# Reading a nanobody interface on the cold shock protein CapB

Target, bacterial cold shock protein CapB: MDERETGVVKWFNDKKGYGFISRESGKDIFVHYSAIASEGFRSLKEGDRVEFSVKSDDKGQAAADVRKL

Starting nanobody, the first parent sequence: QVQLVESGGGLVQAGGSLRLSCAASGSDFKLLAMGWYRQAPGKQREVVATSSYQGDTKYADSVKGRFTISRDNDKNTVDLQMNNLKPEDTADYYCRAREVLLSAKDDPYWGQGTQVTVSS

Predicted complex (target, then binder):
């Protein structure tokens, strides 16, 4: 089972479909709108508290399965 | 489209230092994963140092402790500080950029390269 983190949306650009989440520890993490859980809203806004998993590759980390709290 | 321009190459004596710089334009730099690669005559291009878009770094074993990659998101640059240079570091050095979010296919961007020659 993937570990879940919580964070706060730093910003999200609806036109481009991506943004960044501030984390309690670690660097800001990229979030694409397609990673937002389908039964929830597919948009985020500054200040939203979210829960997410982290996917990693050689380019860096991205948020996955993002749910508003 | 990302454009990359390397600078800082040249001739240096063994034991010396050299700082390479790569200026990036045409995309949001903070969304780029950056790297330095090199190719010596007759050899395959190899990774030297990489920086994730978040600034996490990795180094080839042959350069650990001697080379340092750093990025400056304000200047849109990624630099390679090369210390204690050896003749085997002689190569063409290339800057590489990859955008964080792409489709399943990942098209890297390359600079034209800058030549480093280390004399004994």
């Amino acid at each position: 089972m993937d570990e879940r983190e919580t964070g706060v949306v730093k910003w999200f650009n609806d036109k481009k479909g991506y943004g960044f989440i501030s984390r309690e520890s670690g660097k800001d993490i990229f979030v694409h709108y397609s990673a937002i859980a389908s039964e929830g809203f597919r948009s985020l806004k500054e200040g939203d508290r979210v829960e997410f998993s982290v996917k990693s590759d050689d380019k860096g980390q991205a948020a996955a399965d993002v749910r508003k709290l | 489209q990302v454009q990359l321009v390397e600078s800082g190459g040249g001739l240096v004596q063994a034991g010396g230092s050299l700082r390479l710089s790569c200026a990036a334009s045409g995309s949001d730099f903070k969304l780029l994963a950056m790297g330095w690669y090199r190719q010596a005559p007759g050899k395959q291009r190899e990774v030297v140092a990489t920086s994730s878009y978040q600034g996490d770094t990795k180094y080839a074993d042959s350069v650990k402790g001697r080379f340092t990659i750093s990025r400056d998101n304000d200047k849109n640059t990624v630099d390679l500080q090369m210390n204690n240079l050896k003749p085997e570091d002689t190569a063409d050095y290339y800057c590489r950029a990859r955008e964080v979010l792409l489709s399943a296919k990942d098209d890297p961007y390359w600079g034209q390269g800058t030549q480093v020659t280390v004399s004994s």

CapB belongs to a family of small proteins that bind nucleic acids. The site studied here is a patch of aromatic side chains on its strands (W11, Y18, F20, F30 and H32), edged by the lysines K16, K27 and K59 and the acids D28 and D58. Binder residues are numbered sequentially along the chain.

Every structure and outcome below came from a prediction model's view of the interface; none was measured at the bench.

In the starting model, the binder's L31 (CDR1) sat against the target's Y18, F20 and F30, and its A33 lay on K59. In CDR2, Y53 covered F20, F30, G60 and Q61 and hydrogen-bonded to the target's backbone, Q54 hydrogen-bonded around K27, D28 and Q61, and D56 formed a salt bridge with K27. In CDR3, R98 paired with D58, the backbone of E99 hydrogen-bonded to K59, and V100 and L101 rested on F30.

Each variant was compared with the parent sequence, which was replaced only when predicted affinity rose.

## 1. Y53D, E99M, L101Y and D106E

Predicted affinity fell sharply for this variant, and the model could no longer place the binder with confidence. In the parent sequence, Y53 had covered the target's F20 and F30, while D106 only grazed K59. Aspartate has no ring to lay on those aromatics, which may have contributed, but four substitutions arrived together and none can be singled out.

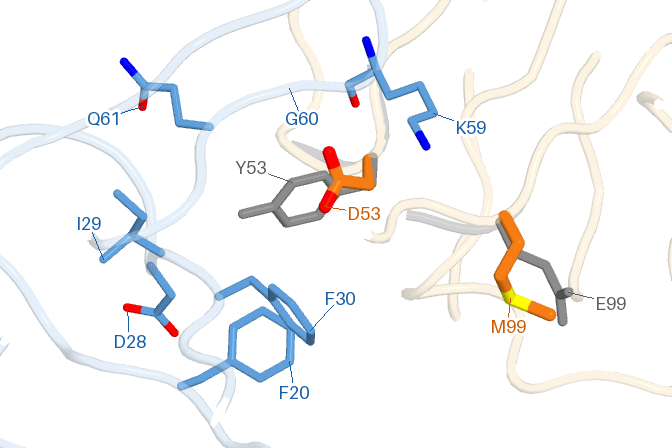
Y53D and E99M laid onto the earlier pose, with the old side chains in gray, the new ones in orange and target residues including F20, F30, K59 and Q61 in blue. These views use one predicted model apiece and draw its polar contacts as dashes; some don't hold up in repeat predictions, and the text doesn't count them.

## 2. K30I, L31Y, S52Y and D106Q

Again there was a steep fall in predicted affinity, with no reliable placement. L31 had nestled among the target's Y18, F20 and F30, and S52 had lightly touched D58, K59 and G60. Tyrosine is much larger than either original residue, so crowding is a plausible cause, though an unproven one.

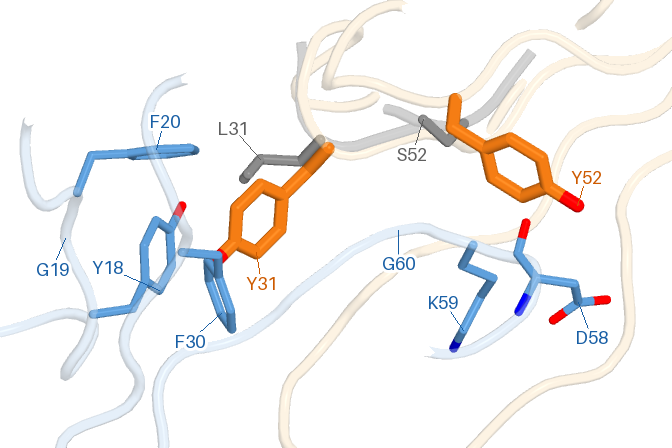
L31Y and S52Y laid onto the earlier pose, near the target's Y18, F20, F30 and K59.

## 3. S52D, R98L, V100I and L101G

Here predicted affinity held level, so the parent sequence stayed. D52 now packed on the target's K59 and G60, and I100 kept V100's contact with F30. L98 still lay on K59 but gave up the salt bridge with D58, G101 merely brushed F30 and H32, and E99 lost its backbone hydrogen bond to K59. Perhaps the new acid beside K59 offset some of these losses.

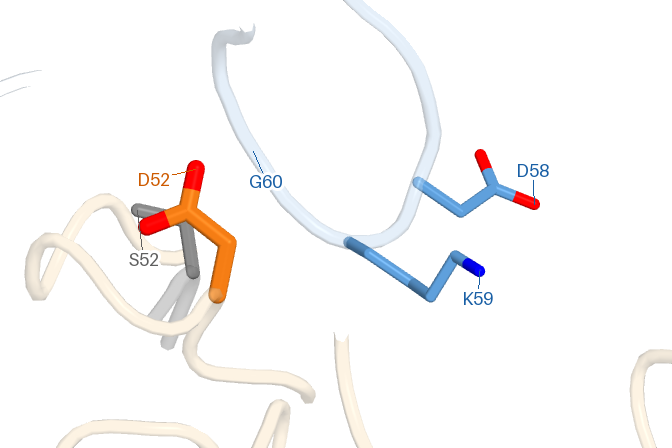
S52D beside the target's D58, K59 and G60.

## 4. Y53N, V100Y, L101M and D106P

This variant's predicted affinity dropped a long way, and its pose became unreliable. Y53 had supplied both ring packing and hydrogen bonds; V100 and L101 had both packed on the target's F30. Asparagine is polar but has no aromatic ring, a likely handicap on this surface, although the other three substitutions may have shared in the damage.

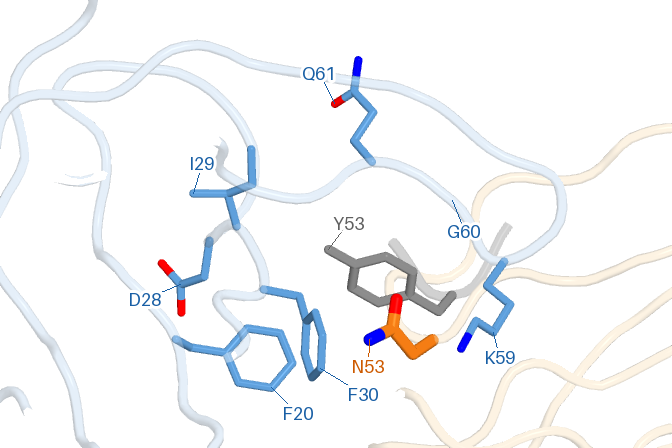
Y53N near the target's F20, F30, K59 and Q61.

## 5. Y53I, D56V, R98S and L101F

The result was another large fall in predicted affinity, without a trustworthy pose. Isoleucine is greasy but cannot make the side-chain hydrogen bonds that Y53 had made to the backbone of the target's F30 and Q61. D56V and R98S also removed the charges that had paired with K27 and D58. Any of these losses could have mattered; the variant does not separate them.

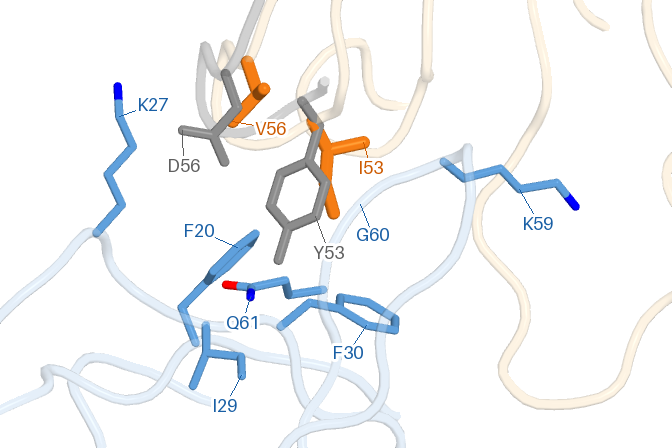
Y53I and D56V near the target's F20, K27, F30 and Q61.

## 6. K30N, L31F, V100N and L101I

Predicted affinity sank far below that of the parent sequence, and the binder's placement was lost. K30 had only skimmed the target's W11, but L31, V100 and L101 had all packed against aromatic residues. V100N set a polar side chain where a greasy one had met F30, a probable mismatch, though its share of the fall is unknown.

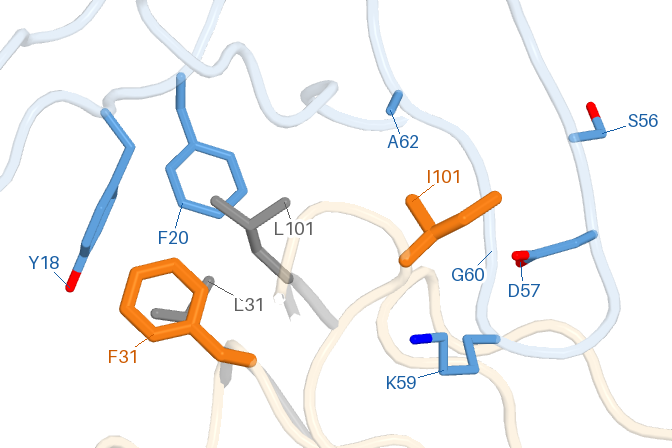
L31F and L101I laid onto the earlier pose, near target residues including Y18, F20 and K59.

## 7. L31S, D56Y, E99D and D106N

With these changes predicted affinity fell heavily, and no dependable pose remained. L31S replaced a greasy side chain facing the target's Y18, F20 and F30 with a small polar one, and D56Y removed the negative charge opposite K27. Both plausibly weakened the interface, but the test cannot apportion blame.

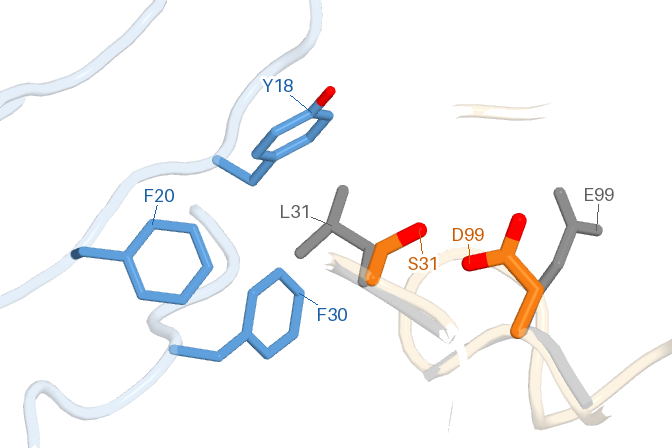
L31S and E99D near the target's Y18, F20 and F30.

## 8. A33W, S52N, Y53H and R98Y

A large drop in predicted affinity followed, and the model had no firm placement to offer. A33 had been a small contact on the target's K59, where tryptophan is far bulkier. Histidine at 53 kept an aromatic ring, but a smaller one than tyrosine's and without the hydroxyl. Either change might have been costly, and neither was isolated.

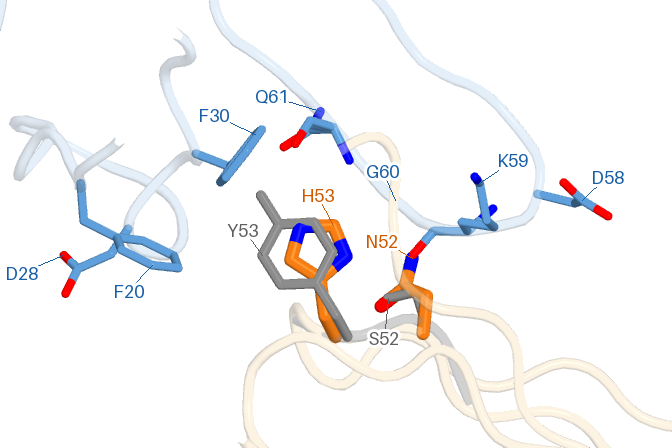
Y53H and S52N laid onto the earlier pose, near the target's F20, F30, K59 and Q61.

## 9. E99W

Predicted affinity was essentially unchanged by this single substitution, and the parent sequence stayed. The backbone hydrogen bond from position 99 to the target's K59 disappeared, leaving W99 with light touches on Y18 and K59. That bond was probably not critical, and the large new ring found little to pack on.

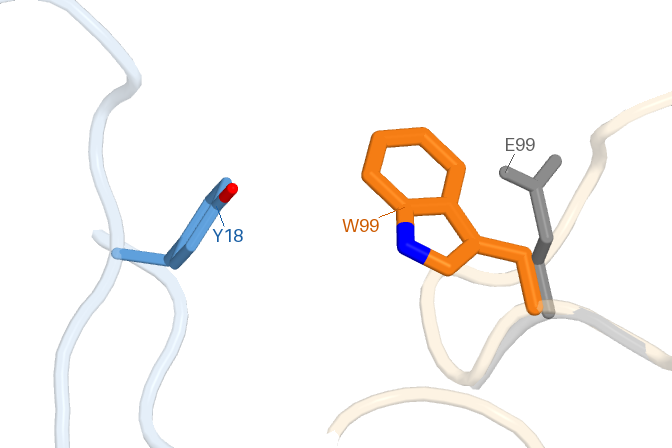
E99W near the target's Y18.

## 10. L31I

This lone substitution raised predicted affinity, and the variant became the new parent sequence. I31 packed on the same three target residues as L31 had: Y18, F20 and F30. The two side chains are equal in size and differ only in branching, so a better fit of shape is possible, but the contacts themselves do not explain the gain.

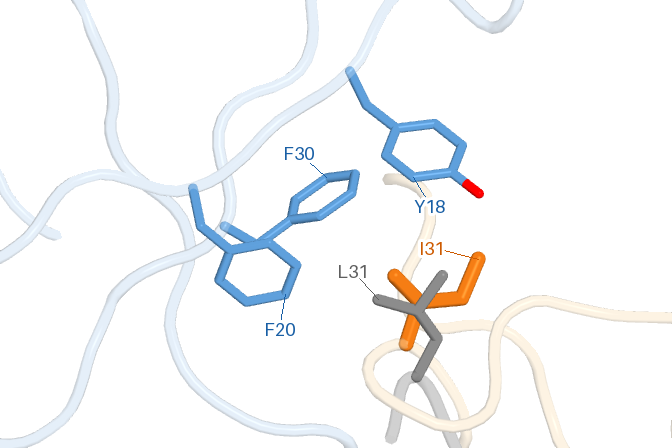
L31I among the target's Y18, F20 and F30.

## 11. D106N

Predicted affinity stayed about where it was, and the parent sequence was kept. D106 had only grazed the target's K59, and N106 made no steady contact at all. Losing a negative charge near a lysine might be expected to hurt, but this contact was apparently too slight to matter.

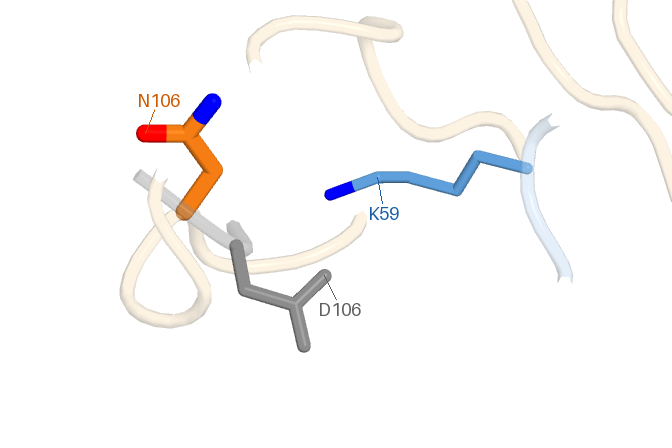
D106N near the target's K59.

## 12. I31L, V100I, L101G and L102Y

Predicted affinity fell, though the binder kept its pose. I31L undid the change that had helped on its own, while leaving the same target contacts. I100 still packed on F30, and Y102 gained packing on H32. G101, however, gave up L101's packing on Y18 and F30 for faint touches on F30 and K59. Glycine's missing side chain may account for part of the fall, as may I31L.

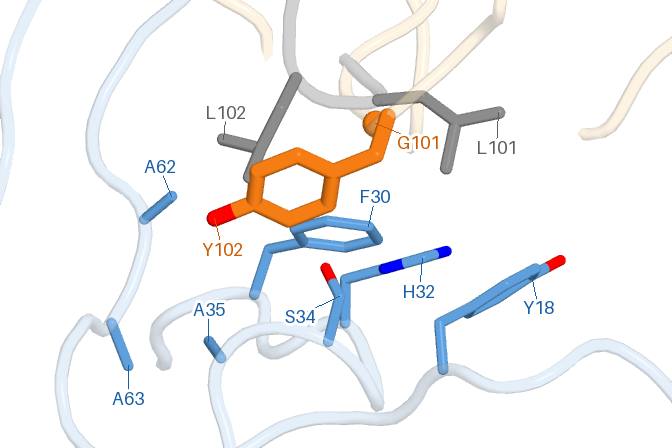
L101G and L102Y near target residues including Y18, F30 and H32.

## 13. Y53N

Alone, this substitution was enough to send predicted affinity down sharply and to cost the model its confident placement. Tyrosine had joined packing on the target's F20, F30, G60 and Q61 to hydrogen bonds with the backbone. Asparagine can hydrogen-bond, but it has no ring, which probably left the aromatic patch poorly covered.

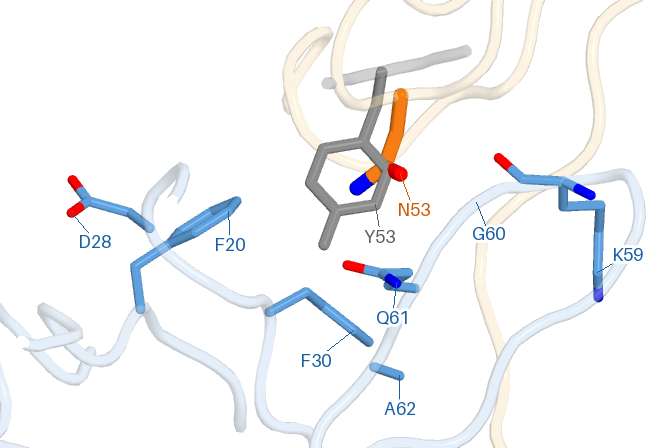
Y53N alone, near the target's F20, F30, K59 and Q61.

## 14. Y53H, R98F, E99D and L102F

A steep decline in predicted affinity came with this variant, and the pose was no longer credible. The loss of Y53 is a reasonable suspect, since its ring and hydroxyl both served the interface. R98F also removed the positive charge that had paired with the target's D58, so the cause remains shared.

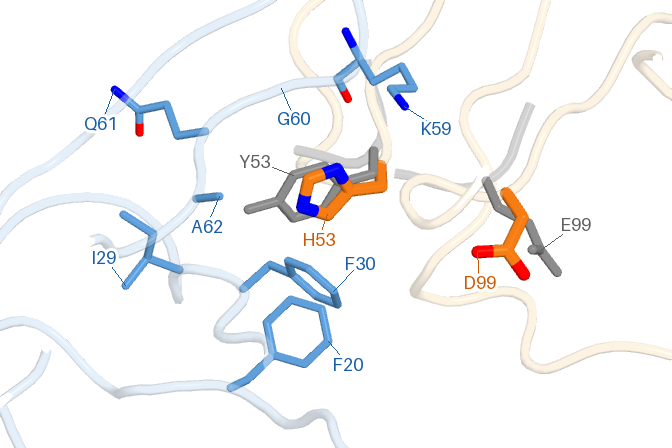
Y53H and E99D near the target's F20, F30, K59 and Q61.

## 15. I31Q, A33Y, Q54N and L101K

Predicted affinity collapsed, and so did confidence in the pose. I31Q and L101K put a polar and a charged side chain where greasy ones had packed on the target's aromatics, a likely penalty. Q54N also shortened the side chain that had hydrogen-bonded to Q61 and to the backbone of D28. The separate effects are unknown.

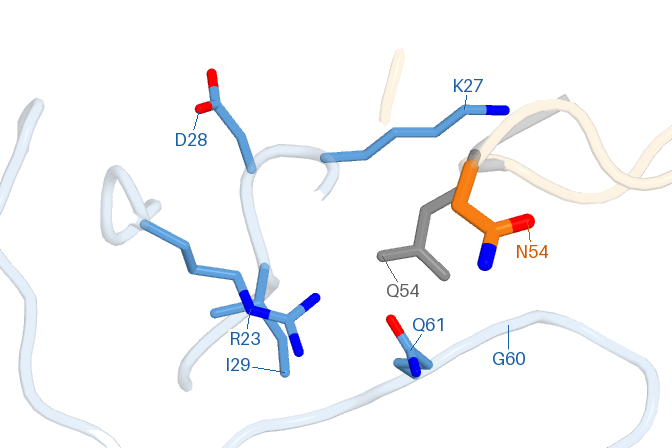
Q54N laid onto the earlier pose, near the target's K27, D28, G60 and Q61.

## 16. Y53F

Removing little more than a hydroxyl brought a large fall in predicted affinity and left no secure placement. Phenylalanine keeps the aromatic ring but cannot make the side-chain hydrogen bonds that Y53 had made to the backbone of the target's F30 and Q61. Those bonds therefore seem important to the modelled interface.

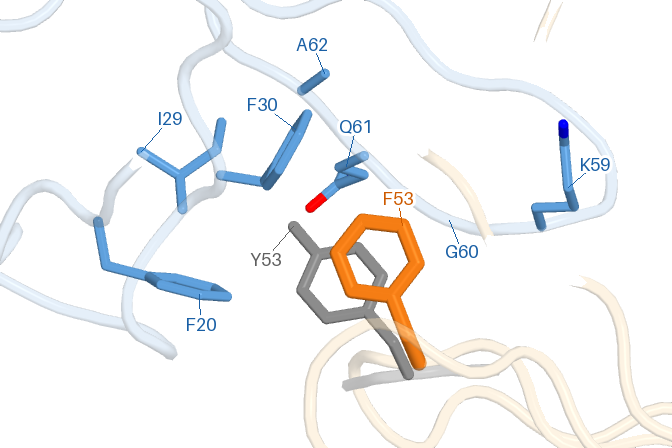
Y53F near the target's F20, F30, K59 and Q61.

## 17. Y53T

This substitution, too, cut predicted affinity severely, and the model could not settle the binder on its site. Threonine has a hydroxyl but no ring, and it is much smaller than tyrosine. The likely reason is lost cover over the target's F20 and F30.

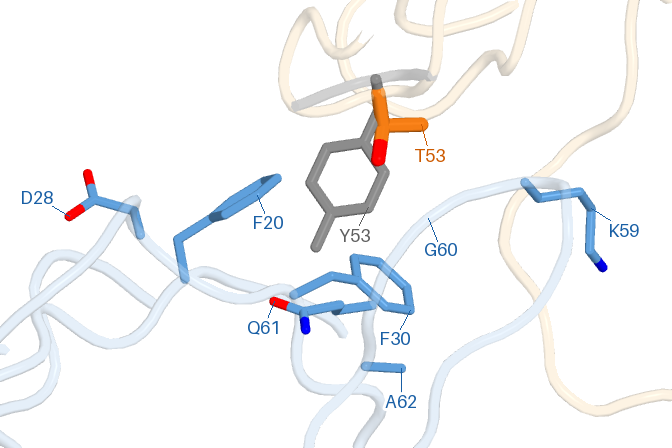
Y53T near the target's F20, F30, K59 and Q61.

## 18. D28T, S52D, R98V and L101Y

The pose survived, but predicted affinity fell. D52 packed on the target's K59 and G60, Y101 kept the packing on Y18 and F30, and V98 stayed on K59 without the salt bridge to D58. T28 only brushed K16 and Y18, having no charge to offer that lysine. These contacts do not show which substitution was responsible.

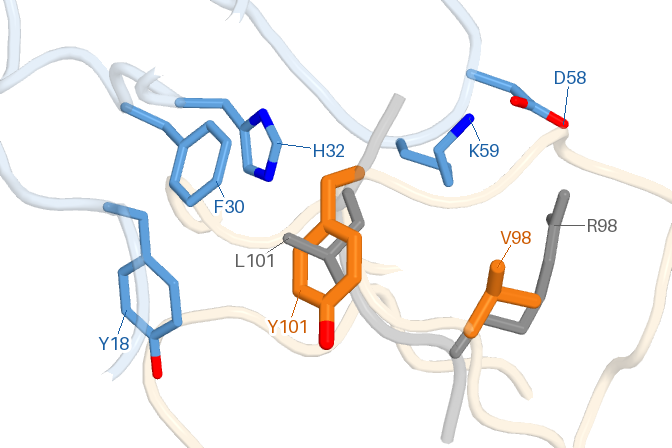
R98V and L101Y near the target's Y18, F30, D58 and K59.

## 19. K30I, S52N, R98L and L102A

Predicted affinity rose, and this variant became the parent sequence. I30 packed on the target's W11 and F20, where K30 had reached only W11. N52 packed on K59 and G60, and A102 gained packing on K59 and a backbone hydrogen bond to it. L98 kept its place on K59 but lost the salt bridge with D58. Elsewhere, the binder's D28 formed a salt bridge with the target's K16, and L101 reached H32. Wider greasy contact may have helped, but the credit belongs to the set.

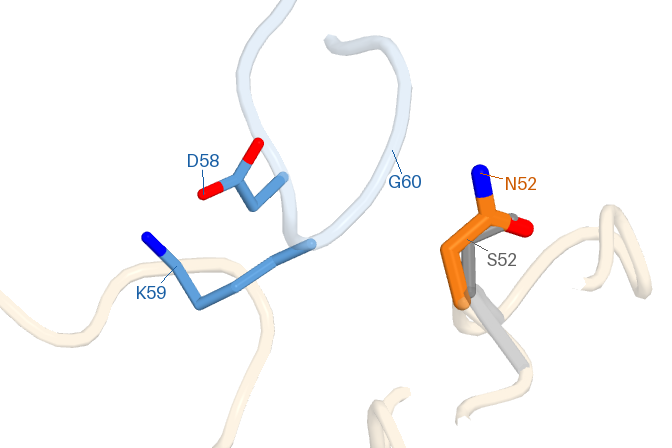
S52N beside the target's D58, K59 and G60.

## The best design and what the site wants

The best design carried K30I, L31I, S52N, R98L and L102A, and its predicted affinity stood far above that of the starting nanobody.

Best design: QVQLVESGGGLVQAGGSLRLSCAASGSDFIILAMGWYRQAPGKQREVVATSNYQGDTKYADSVKGRFTISRDNDKNTVDLQMNNLKPEDTADYYCRALEVLASAKDDPYWGQGTQVTVSS

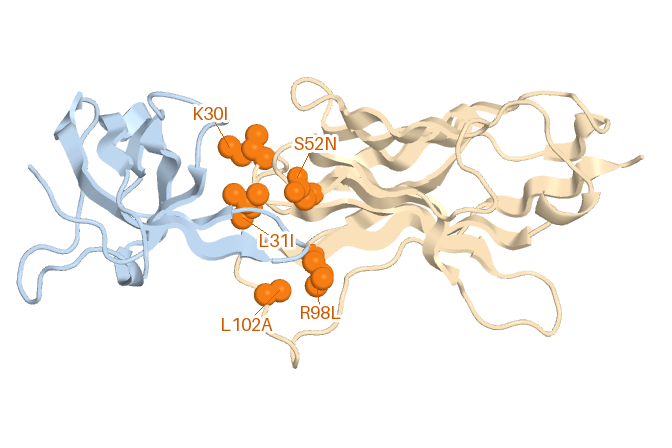
The whole modelled complex, with the target in pale blue, the binder in pale orange and the changed side chains as orange spheres.

The predictions favored tyrosine at position 53 above all. Asparagine, phenylalanine and threonine each failed there alone, which suggests that ring and hydroxyl were needed together. Aspartate, isoleucine and histidine appeared only in sets that also failed.

Facing the target's Y18, F20 and F30, position 31 favored a compact greasy side chain, with isoleucine ahead of leucine. Phenylalanine, tyrosine, serine and glutamine there appeared only in failed sets. Greasy residues also suited position 100, on F30, and position 101, where leucine was never beaten. Isoleucine at 30 belonged to the final gain, but also to an earlier failed set.

Around the target's K59, asparagine at 52, leucine at 98 and alanine at 102 came with the final gain, though none was tested alone. The salt bridge from R98 to D58 looked dispensable, since leucine at 98 appeared in one level set and one improved one. Positions 99 and 106 tolerated E99W and D106N without benefit.

Keeping Q54 and D56, which faced the target's K27, D28 and Q61, is the cautious choice, as is keeping A33 small, because their replacements were seen only in failed sets. What the predictions most advise against is disturbing Y53, and, with less certainty, placing polar or bulky side chains against the aromatic patch.